# A nanobody against a streptococcal MerR family regulator

A lysine on one helix of the target, a MerR family transcriptional regulator from Streptococcus, marked this site, with arginines and aromatic residues around it. All structures and outcomes here were computed, not measured.

Target sequence: MDKYTLQKHISLRIRYLRKQKKMTQWELNKKANLGINYIYNIENKNLNIKLETLEKIIIALEVAEAEFFNFLNQEADSEITKTFEQISELPISKRRKLLDAINLILETLEQ

Starting nanobody: QVQLQESGGGLVQAGGSLRLSCAASGRGFSKYDVGWYRQAPGKERELVATILNNNIPLYADSVRGRFTIARDNAKNTVYLQMNSLNPEDTAVYYCNADRYLPRSGPSLDYWGQGTQVTVSS

Co-folded model of the target and the binder:
């Protein structure tokens, strides 16, 4: 069960990635060209984050948006994740056939 | 000023456990994020786990579910319980404490000397 809001998860993700990149709050704040103490307020005061501001932060952290939001996939079953990777490596025609078959199976399980 | 002293490293077989301790001296320990980074030979130092000043733990994906970080502010100490160790966990583990002070400009952070963890297969 997810006990945090999306905004809280985003603030925690910023804090994690900032530390992973060995940046202080001040350095990230400056690199993202934000007003004084903005990163501190995001991380410590749960400041509401505009999408434009979040985009600046993601750019300053030098991560792809997919990598930034990877925390949304952390609850996925590892076997499902591994299978998804295997499917993604297939040629497009085989991938389409397999997905069609899977969708048909899923429809029968719902009924 | 904060000084950090790691302990609890050593040699352990794969599948085993170790508990690292980071004891801090100085004032304001409860105001810091305190965490563990590790550096294997030939690699850059990477974040392992940190416990925030509000007691929220954050973990690297590679250790989630195996490692647990905890803070004891009464003893000015942070612990890293490491379970299900594998050889890829072999590294020097460093304690880090950091804190951003509004209006101070570049923040200060402090590092311990490091403690070796070696996991044999």
């Amino acid at each position: 069960m997810d006990k945090y809001t999306l905004q809280k998860h985003i603030s925690l993700r910023i804090r994690y990635l900032r530390k992973q990149k060995k940046m202080t709050q001040w350095e990230l704040n400056k690199k993202a060209n934000l007003g004084i103490n903005y990163i501190y307020n995001i991380e410590n005061k749960n400041l509401n984050i505009k999408l434009e501001t979040l985009e600046k932060i993601i750019i300053a952290l030098e991560v792809a948006e997919a990598e930034f939001f990877n925390f949304l996939n952390q609850e996925a079953d590892s076997e499902i994740t591994k299978t998804f990777e295997q499917i993604s490596e297939l040629p497009i025609s085989k991938r389409r056939k397999l997905l069609d078959a899977i969708n048909l199976i899923l429809e029968t399980l719902e009924q | 000023q904060v000084q950090l002293q790691e302990s609890g490293g050593g040699l352990v077989q794969a599948g085993g456990s170790l508990r690292l301790s980071c004891a801090a001296s100085g004032r304001g320990f409860s105001k810091y994020d305190v965490g563990w980074y590790r550096q294997a030979p030939g690699k850059e130092r990477e974040l392992v786990a940190t416990i925030l000043n509000n007691n929220i733990p954050l973990y690297a994906d590679s250790v989630r579910g195996r490692f647990t970080i905890a803070r004891d502010n009464a003893k000015n100490t942070v612990y890293l319980q490491m379970n299900s160790l594998n050889p890829e966990d072999t590294a020097v583990y460093y304690c880090n404490a950091d804190r951003y002070l509004p209006r101070s400009g570049p923040s200060l952070d402090y590092w311990g000397q490091g403690t070796q963890v070696t996991v044999s297969s």

Residues are numbered sequentially along each chain, without an antibody numbering scheme. Each candidate was built on the working design, the best one so far, and compared with it.

## The aromatic patch and the basic helix

Should phenylalanine be adopted in place of Tyr100 in the binder's CDR3, the target was predicted to be held about equally tightly. Both rings lay against target Gln25, Trp26 and Tyr40, suggesting that the hydroxyl added little at this stage. Tyrosine stayed.

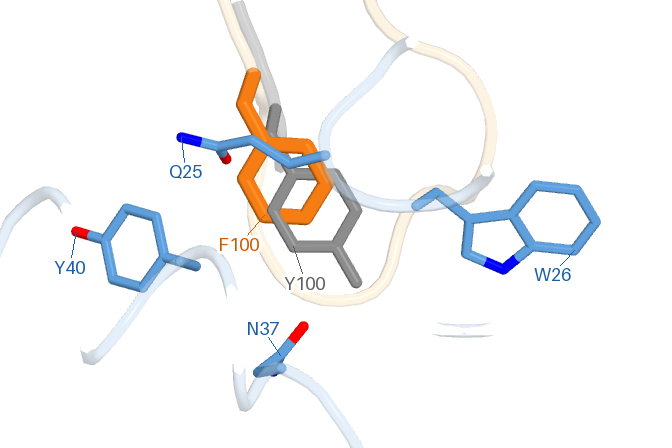
Phenylalanine in place of Tyr100 beside Gln25, Trp26, Asn37 and Tyr40, with the old side chain gray, the new one orange and target residues blue. These views use one predicted model apiece and draw its polar contacts as dashes; the text counts only contacts that most of the models share.

Glutamate in place of Thr50 in CDR2 was a predicted loss for binding. Threonine had rested against target Lys19, and the variant could not be placed reliably. An acid beside a lysine sounds attractive, but the longer, charged side chain may not have fitted.

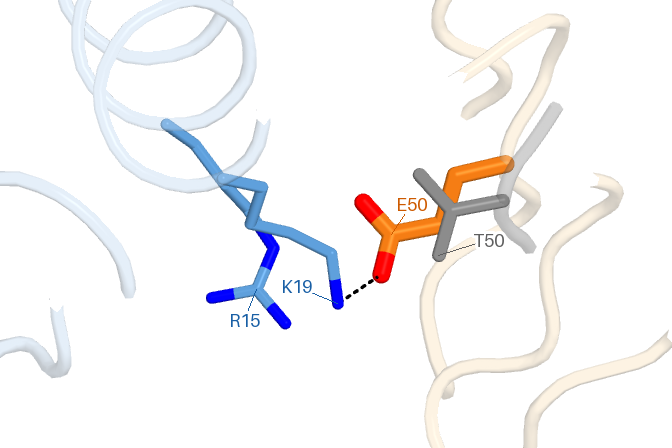
Glutamate in place of Thr50, with target Arg15 and Lys19.

With proline in place of Asn54 and glutamate in place of Tyr59, both in CDR2, predicted binding fell sharply. The original residues had only grazed target Lys8 and Tyr16, respectively, which hardly explains why the variant's position became uncertain. Proline may have distorted the loop, but neither swap was tested alone.

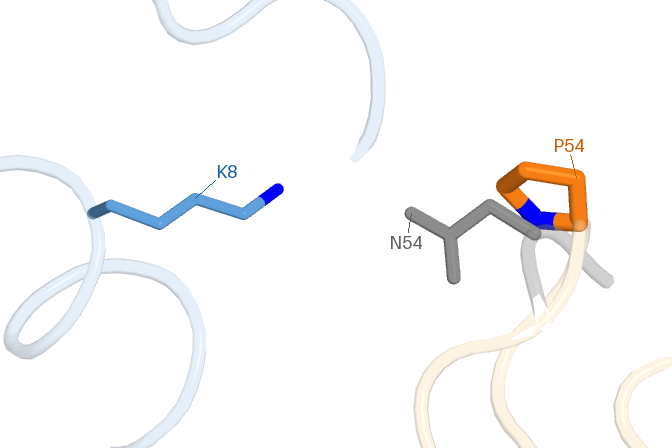
Proline in place of Asn54 near target Lys8, laid onto the earlier pose.

The candidate with proline in place of Leu52 in CDR2 and leucine in place of Tyr100 showed greatly reduced predicted binding. Leu52 had leaned on target Arg15, and Tyr100 on the aromatic patch. No dependable arrangement emerged. Restricting the backbone or losing the flat ring could each have been responsible.

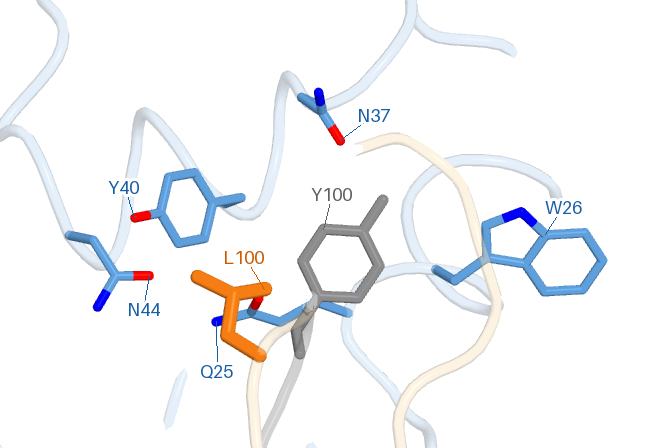
Leucine in place of Tyr100 among target Gln25, Trp26, Asn37, Tyr40 and Asn44, laid onto the earlier pose.

Threonine in place of Asn54, together with arginine in place of Asp98 in CDR3, seemed to hurt modelled binding badly. Asn54 was peripheral, whereas Asp98 had formed a salt bridge with target Lys19. The variant found no convincing placement. Charge reversal beside the lysine was the likelier cause, though it was not isolated.

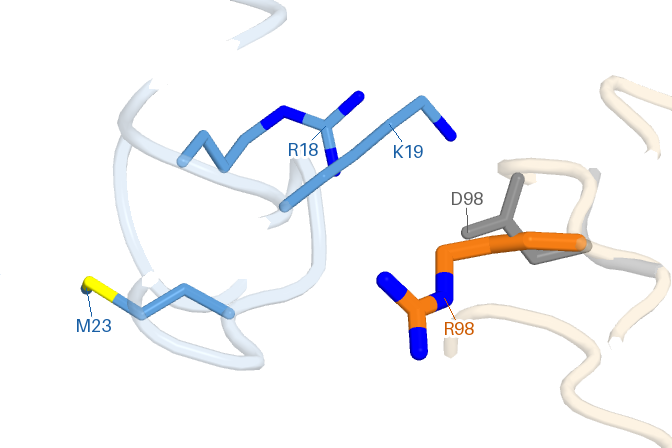
Arginine in place of Asp98 near target Arg18, Lys19 and Met23, laid onto the earlier pose.

Should valine be adopted in place of Asp33 in CDR1, along with phenylalanine in place of Leu58 in CDR2, the target was expected to be held far more weakly. Asp33 had paired with target Arg15 and Lys19, while Leu58 covered Leu12 and Tyr16. The modelled complex became unreliable, perhaps through the lost charge, the added bulk or both.

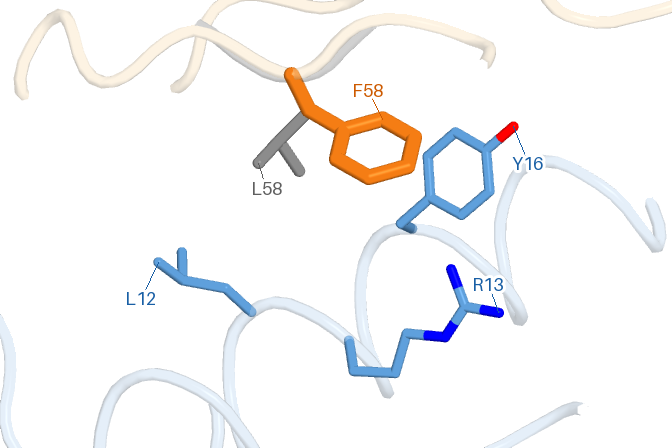
Phenylalanine in place of Leu58 near target Leu12, Arg13 and Tyr16, laid onto the earlier pose.

Threonine in place of Asp98, on its own, was a large predicted loss. Threonine can make hydrogen bonds but cannot supply a salt bridge to target Lys19, and the binder no longer settled into a clear position. Removing this acid was evidently costly even without reversing its charge.

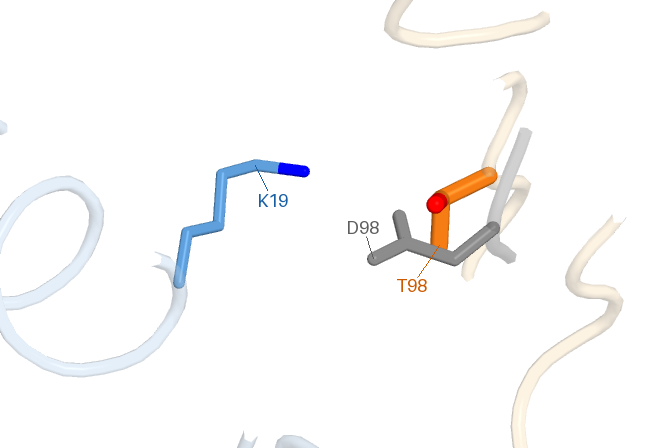
Threonine in place of Asp98, with target Lys19.

Predicted binding with glutamine in place of Asp33 was much reduced. The longer, neutral amide could not reproduce the salt bridges to target Arg15 and Lys19, and no trustworthy pose resulted. Polarity alone seemed insufficient here. The working design was still the starting sequence.

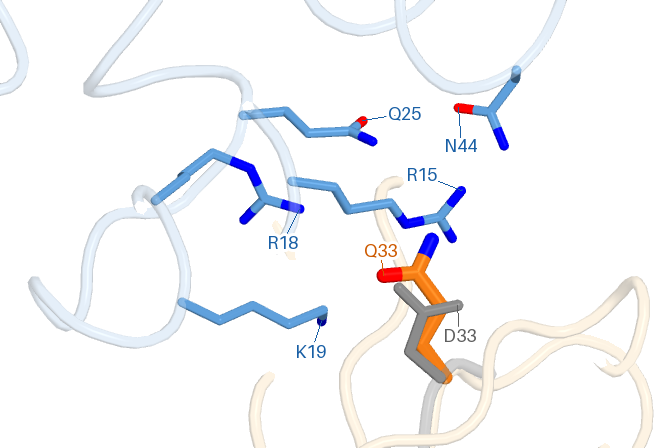
Glutamine in place of Asp33 near target Arg15, Arg18 and Lys19, laid onto the earlier pose.

## Along CDR3

The candidate with glutamate in place of Arg103 and asparagine in place of Asp109 showed improved predicted binding. Arg103 had merely brushed target Asn37, and neither new residue touched the target consistently, so direct contacts did not explain the gain. A less positive loop might suit this basic site. Both swaps entered the working design.

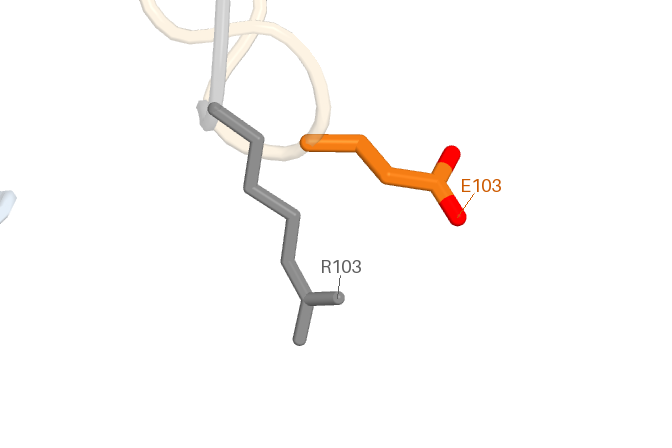
Glutamate in place of Arg103, with no target residue close enough to draw.

Tryptophan in place of Tyr100, with asparagine in place of Ser107, seemed not to matter for modelled binding. Tryptophan still lay against target Gln25 and Tyr40 but lacked the hydrogen bond that tyrosine now made to Asn37. Asparagine, like serine, rested on target Thr24. The binder's framework residues Tyr37 and Leu47 lost a hydrogen bond and a packing contact, respectively, with target Lys19. Neither swap was kept.

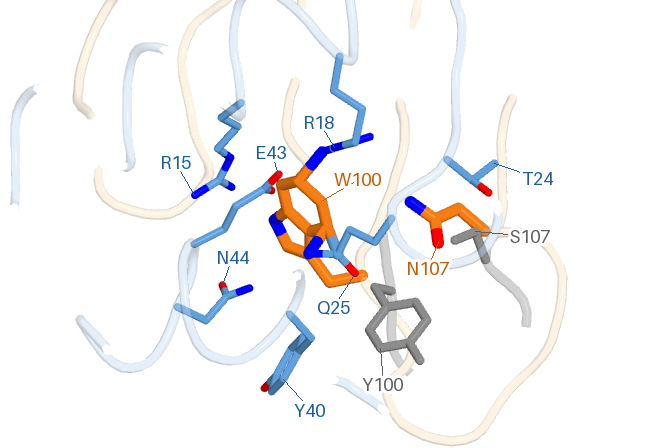
Tryptophan in place of Tyr100 and asparagine in place of Ser107, with target residues including Thr24, Gln25 and Tyr40.

Should glycine be adopted in place of Arg99, the target was predicted to be held more tightly. Neither residue made lasting contact, but neighbouring Asp98 gained a salt bridge with target Arg18. Removing a positive charge or freeing the backbone may have helped the acid reach it. Glycine was carried forward.

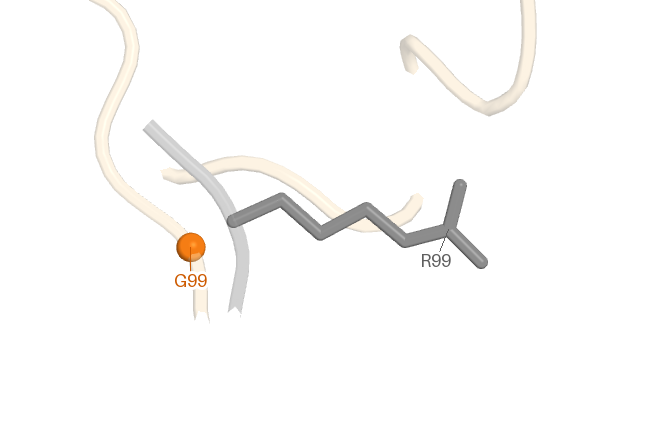
Glycine in place of Arg99, with no target residue close enough to draw.

## CDR2 and the acid at the base of CDR3

Glutamate in place of Leu52 was a large loss for predicted binding. Leucine's contact with target Arg15 gave way to an uncertain pose. An arginine offers a greasy stem as well as a charged tip, and this position probably needed a nonpolar side chain of the right shape.

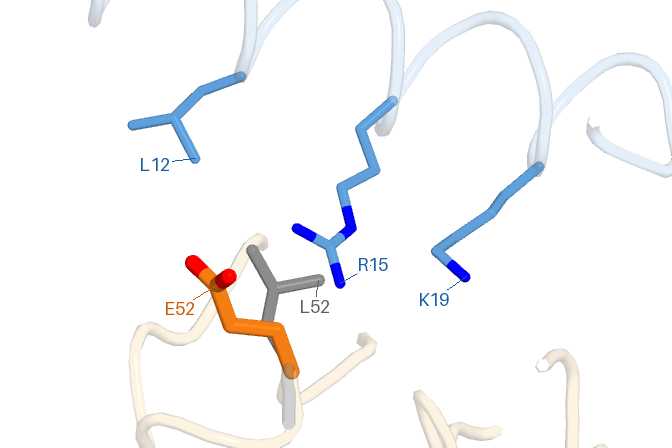
Glutamate in place of Leu52 near target Leu12, Arg15 and Lys19, laid onto the earlier pose.

With tryptophan in place of both Leu52 and Asp98, expected binding dropped steeply. Large rings replaced the leucine against target Arg15 and the acid bridging Arg18 and Lys19, and the binder could not be positioned reliably. Losing that acid had been damaging before, so this said little about tryptophan at position 52.

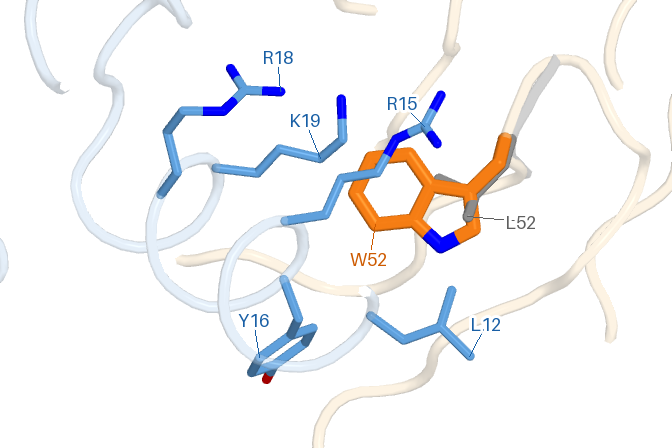
Tryptophan in place of Leu52 near target Leu12, Arg15, Tyr16, Arg18 and Lys19, laid onto the earlier pose.

The candidate with valine in place of Ile56 and isoleucine in place of Leu58 showed far weaker predicted binding. Ile56 had sat against target Leu12, whereas the shorter valine only skimmed Leu12 and Tyr4. Isoleucine at 58 kept the contact with target Tyr16, but binder Leu47 lost its contact with target Gln20. These conservative swaps together apparently loosened the fit.

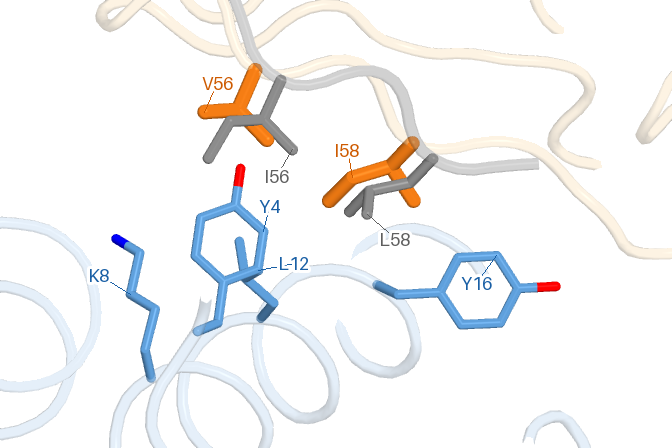
Valine in place of Ile56 and isoleucine in place of Leu58, with target Tyr4, Lys8, Leu12 and Tyr16.

Glutamine in place of Leu58, with threonine in place of Pro106 in CDR3, seemed to help modelled binding greatly. Glutamine stayed against target Tyr16 and added a hydrogen bond to the backbone of Leu12. Threonine gave up proline's contact with target Trp26, but adjacent Ser107 gained a hydrogen bond to the backbone of target Gln25. Either change could have contributed, and both joined the working design.

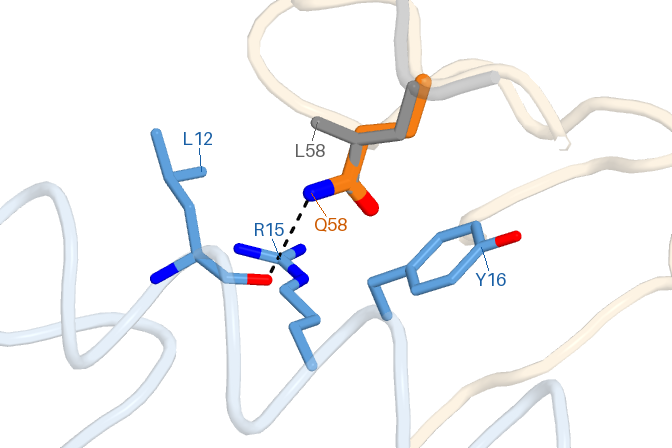
Glutamine in place of Leu58, with target Leu12, Arg15 and Tyr16.

Should glutamate be adopted in place of Asp98, along with isoleucine in place of Gly105 in CDR3, the target was expected to be held much more weakly. Glutamate preserved the salt bridges to target Arg18 and Lys19, and isoleucine pressed against Trp26, which glycine had only grazed. Binder Tyr100 gained hydrogen bonds to Arg18 and Lys19, and Asp33 no longer sat near the like charge of target Glu43. However, binder Tyr37 lost its packing and backbone hydrogen bond with Lys19. The longer acid or the loss of glycine's flexibility may have shifted the interface.

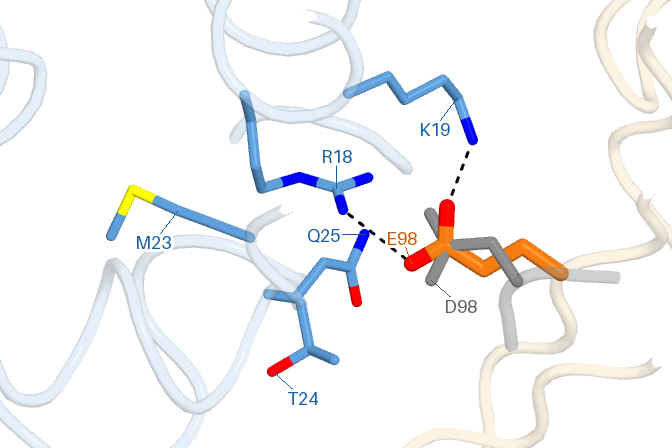
Glutamate in place of Asp98, with target Arg18, Lys19, Met23, Thr24 and Gln25.

## In and around CDR1 and CDR2

Isoleucine in place of Val34 in CDR1, with glycine in place of Asn55 in CDR2, was predicted to be binding-neutral. Neither position engaged the target steadily before or after, which fitted the outcome. The working design stayed as it was.

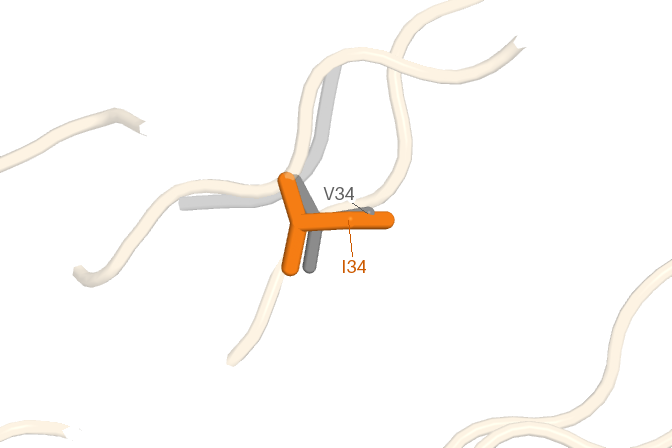
Isoleucine in place of Val34, with no target residue close enough to draw.

Predicted binding with leucine in place of Gln58, restoring the original residue, was about unchanged. Leucine kept the contact with target Tyr16 but lost the hydrogen bond to the Leu12 backbone. That bond therefore seemed dispensable, pointing to threonine at 106 as the main source of the earlier gain, perhaps by letting CDR3 rearrange. Glutamine remained.

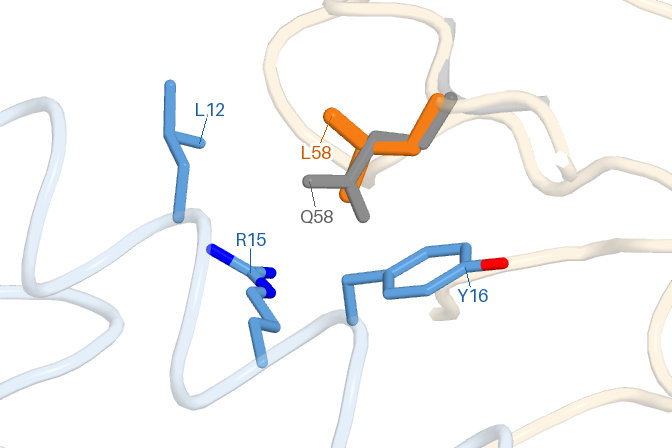
Leucine in place of Gln58, with target Leu12, Arg15 and Tyr16.

## The whole interface

The best design carried Gln58, Gly99, Glu103, Thr106 and Asn109. It was predicted to bind far better than the start, with a confidently modelled interface.

Final nanobody: QVQLQESGGGLVQAGGSLRLSCAASGRGFSKYDVGWYRQAPGKERELVATILNNNIPQYADSVRGRFTIARDNAKNTVYLQMNSLNPEDTAVYYCNADGYLPESGTSLNYWGQGTQVTVSS

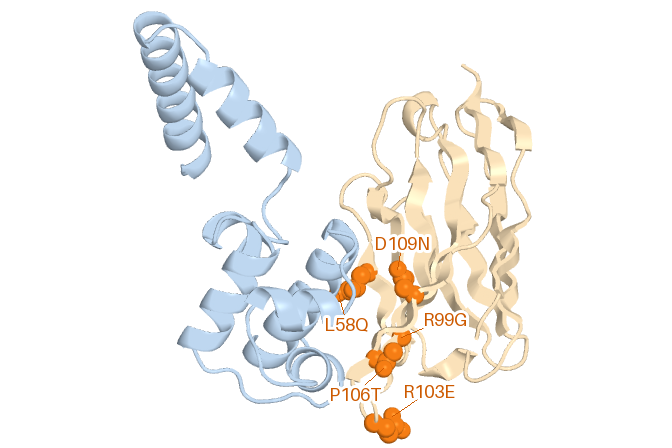
The final complex, with the target pale blue, the binder pale orange and side chains that differ from the start as orange spheres.

The predictions favored aspartates at binder positions 33 and 98, facing the target's Arg15, Arg18 and Lys19, with framework Tyr37 and Leu47 also against the lysine. Neutral replacements for either acid fared badly. So did extra acids at 50 and 52, where a small threonine and a nonpolar leucine were preferred.

Against target Leu12 and Tyr16, they favored isoleucine at 56 and either leucine or glutamine at 58. Position 100 suited an aromatic ring against target Gln25 and Tyr40. In the rest of CDR3, they favored dropping arginines that made little contact and replacing Pro106, with Ser107 hydrogen bonding to the backbone of target Gln25 and Trp26. CDR2 prolines and bulkier residues at 98 and 105 appeared only in paired swaps, but all of those were large predicted losses and argued for caution.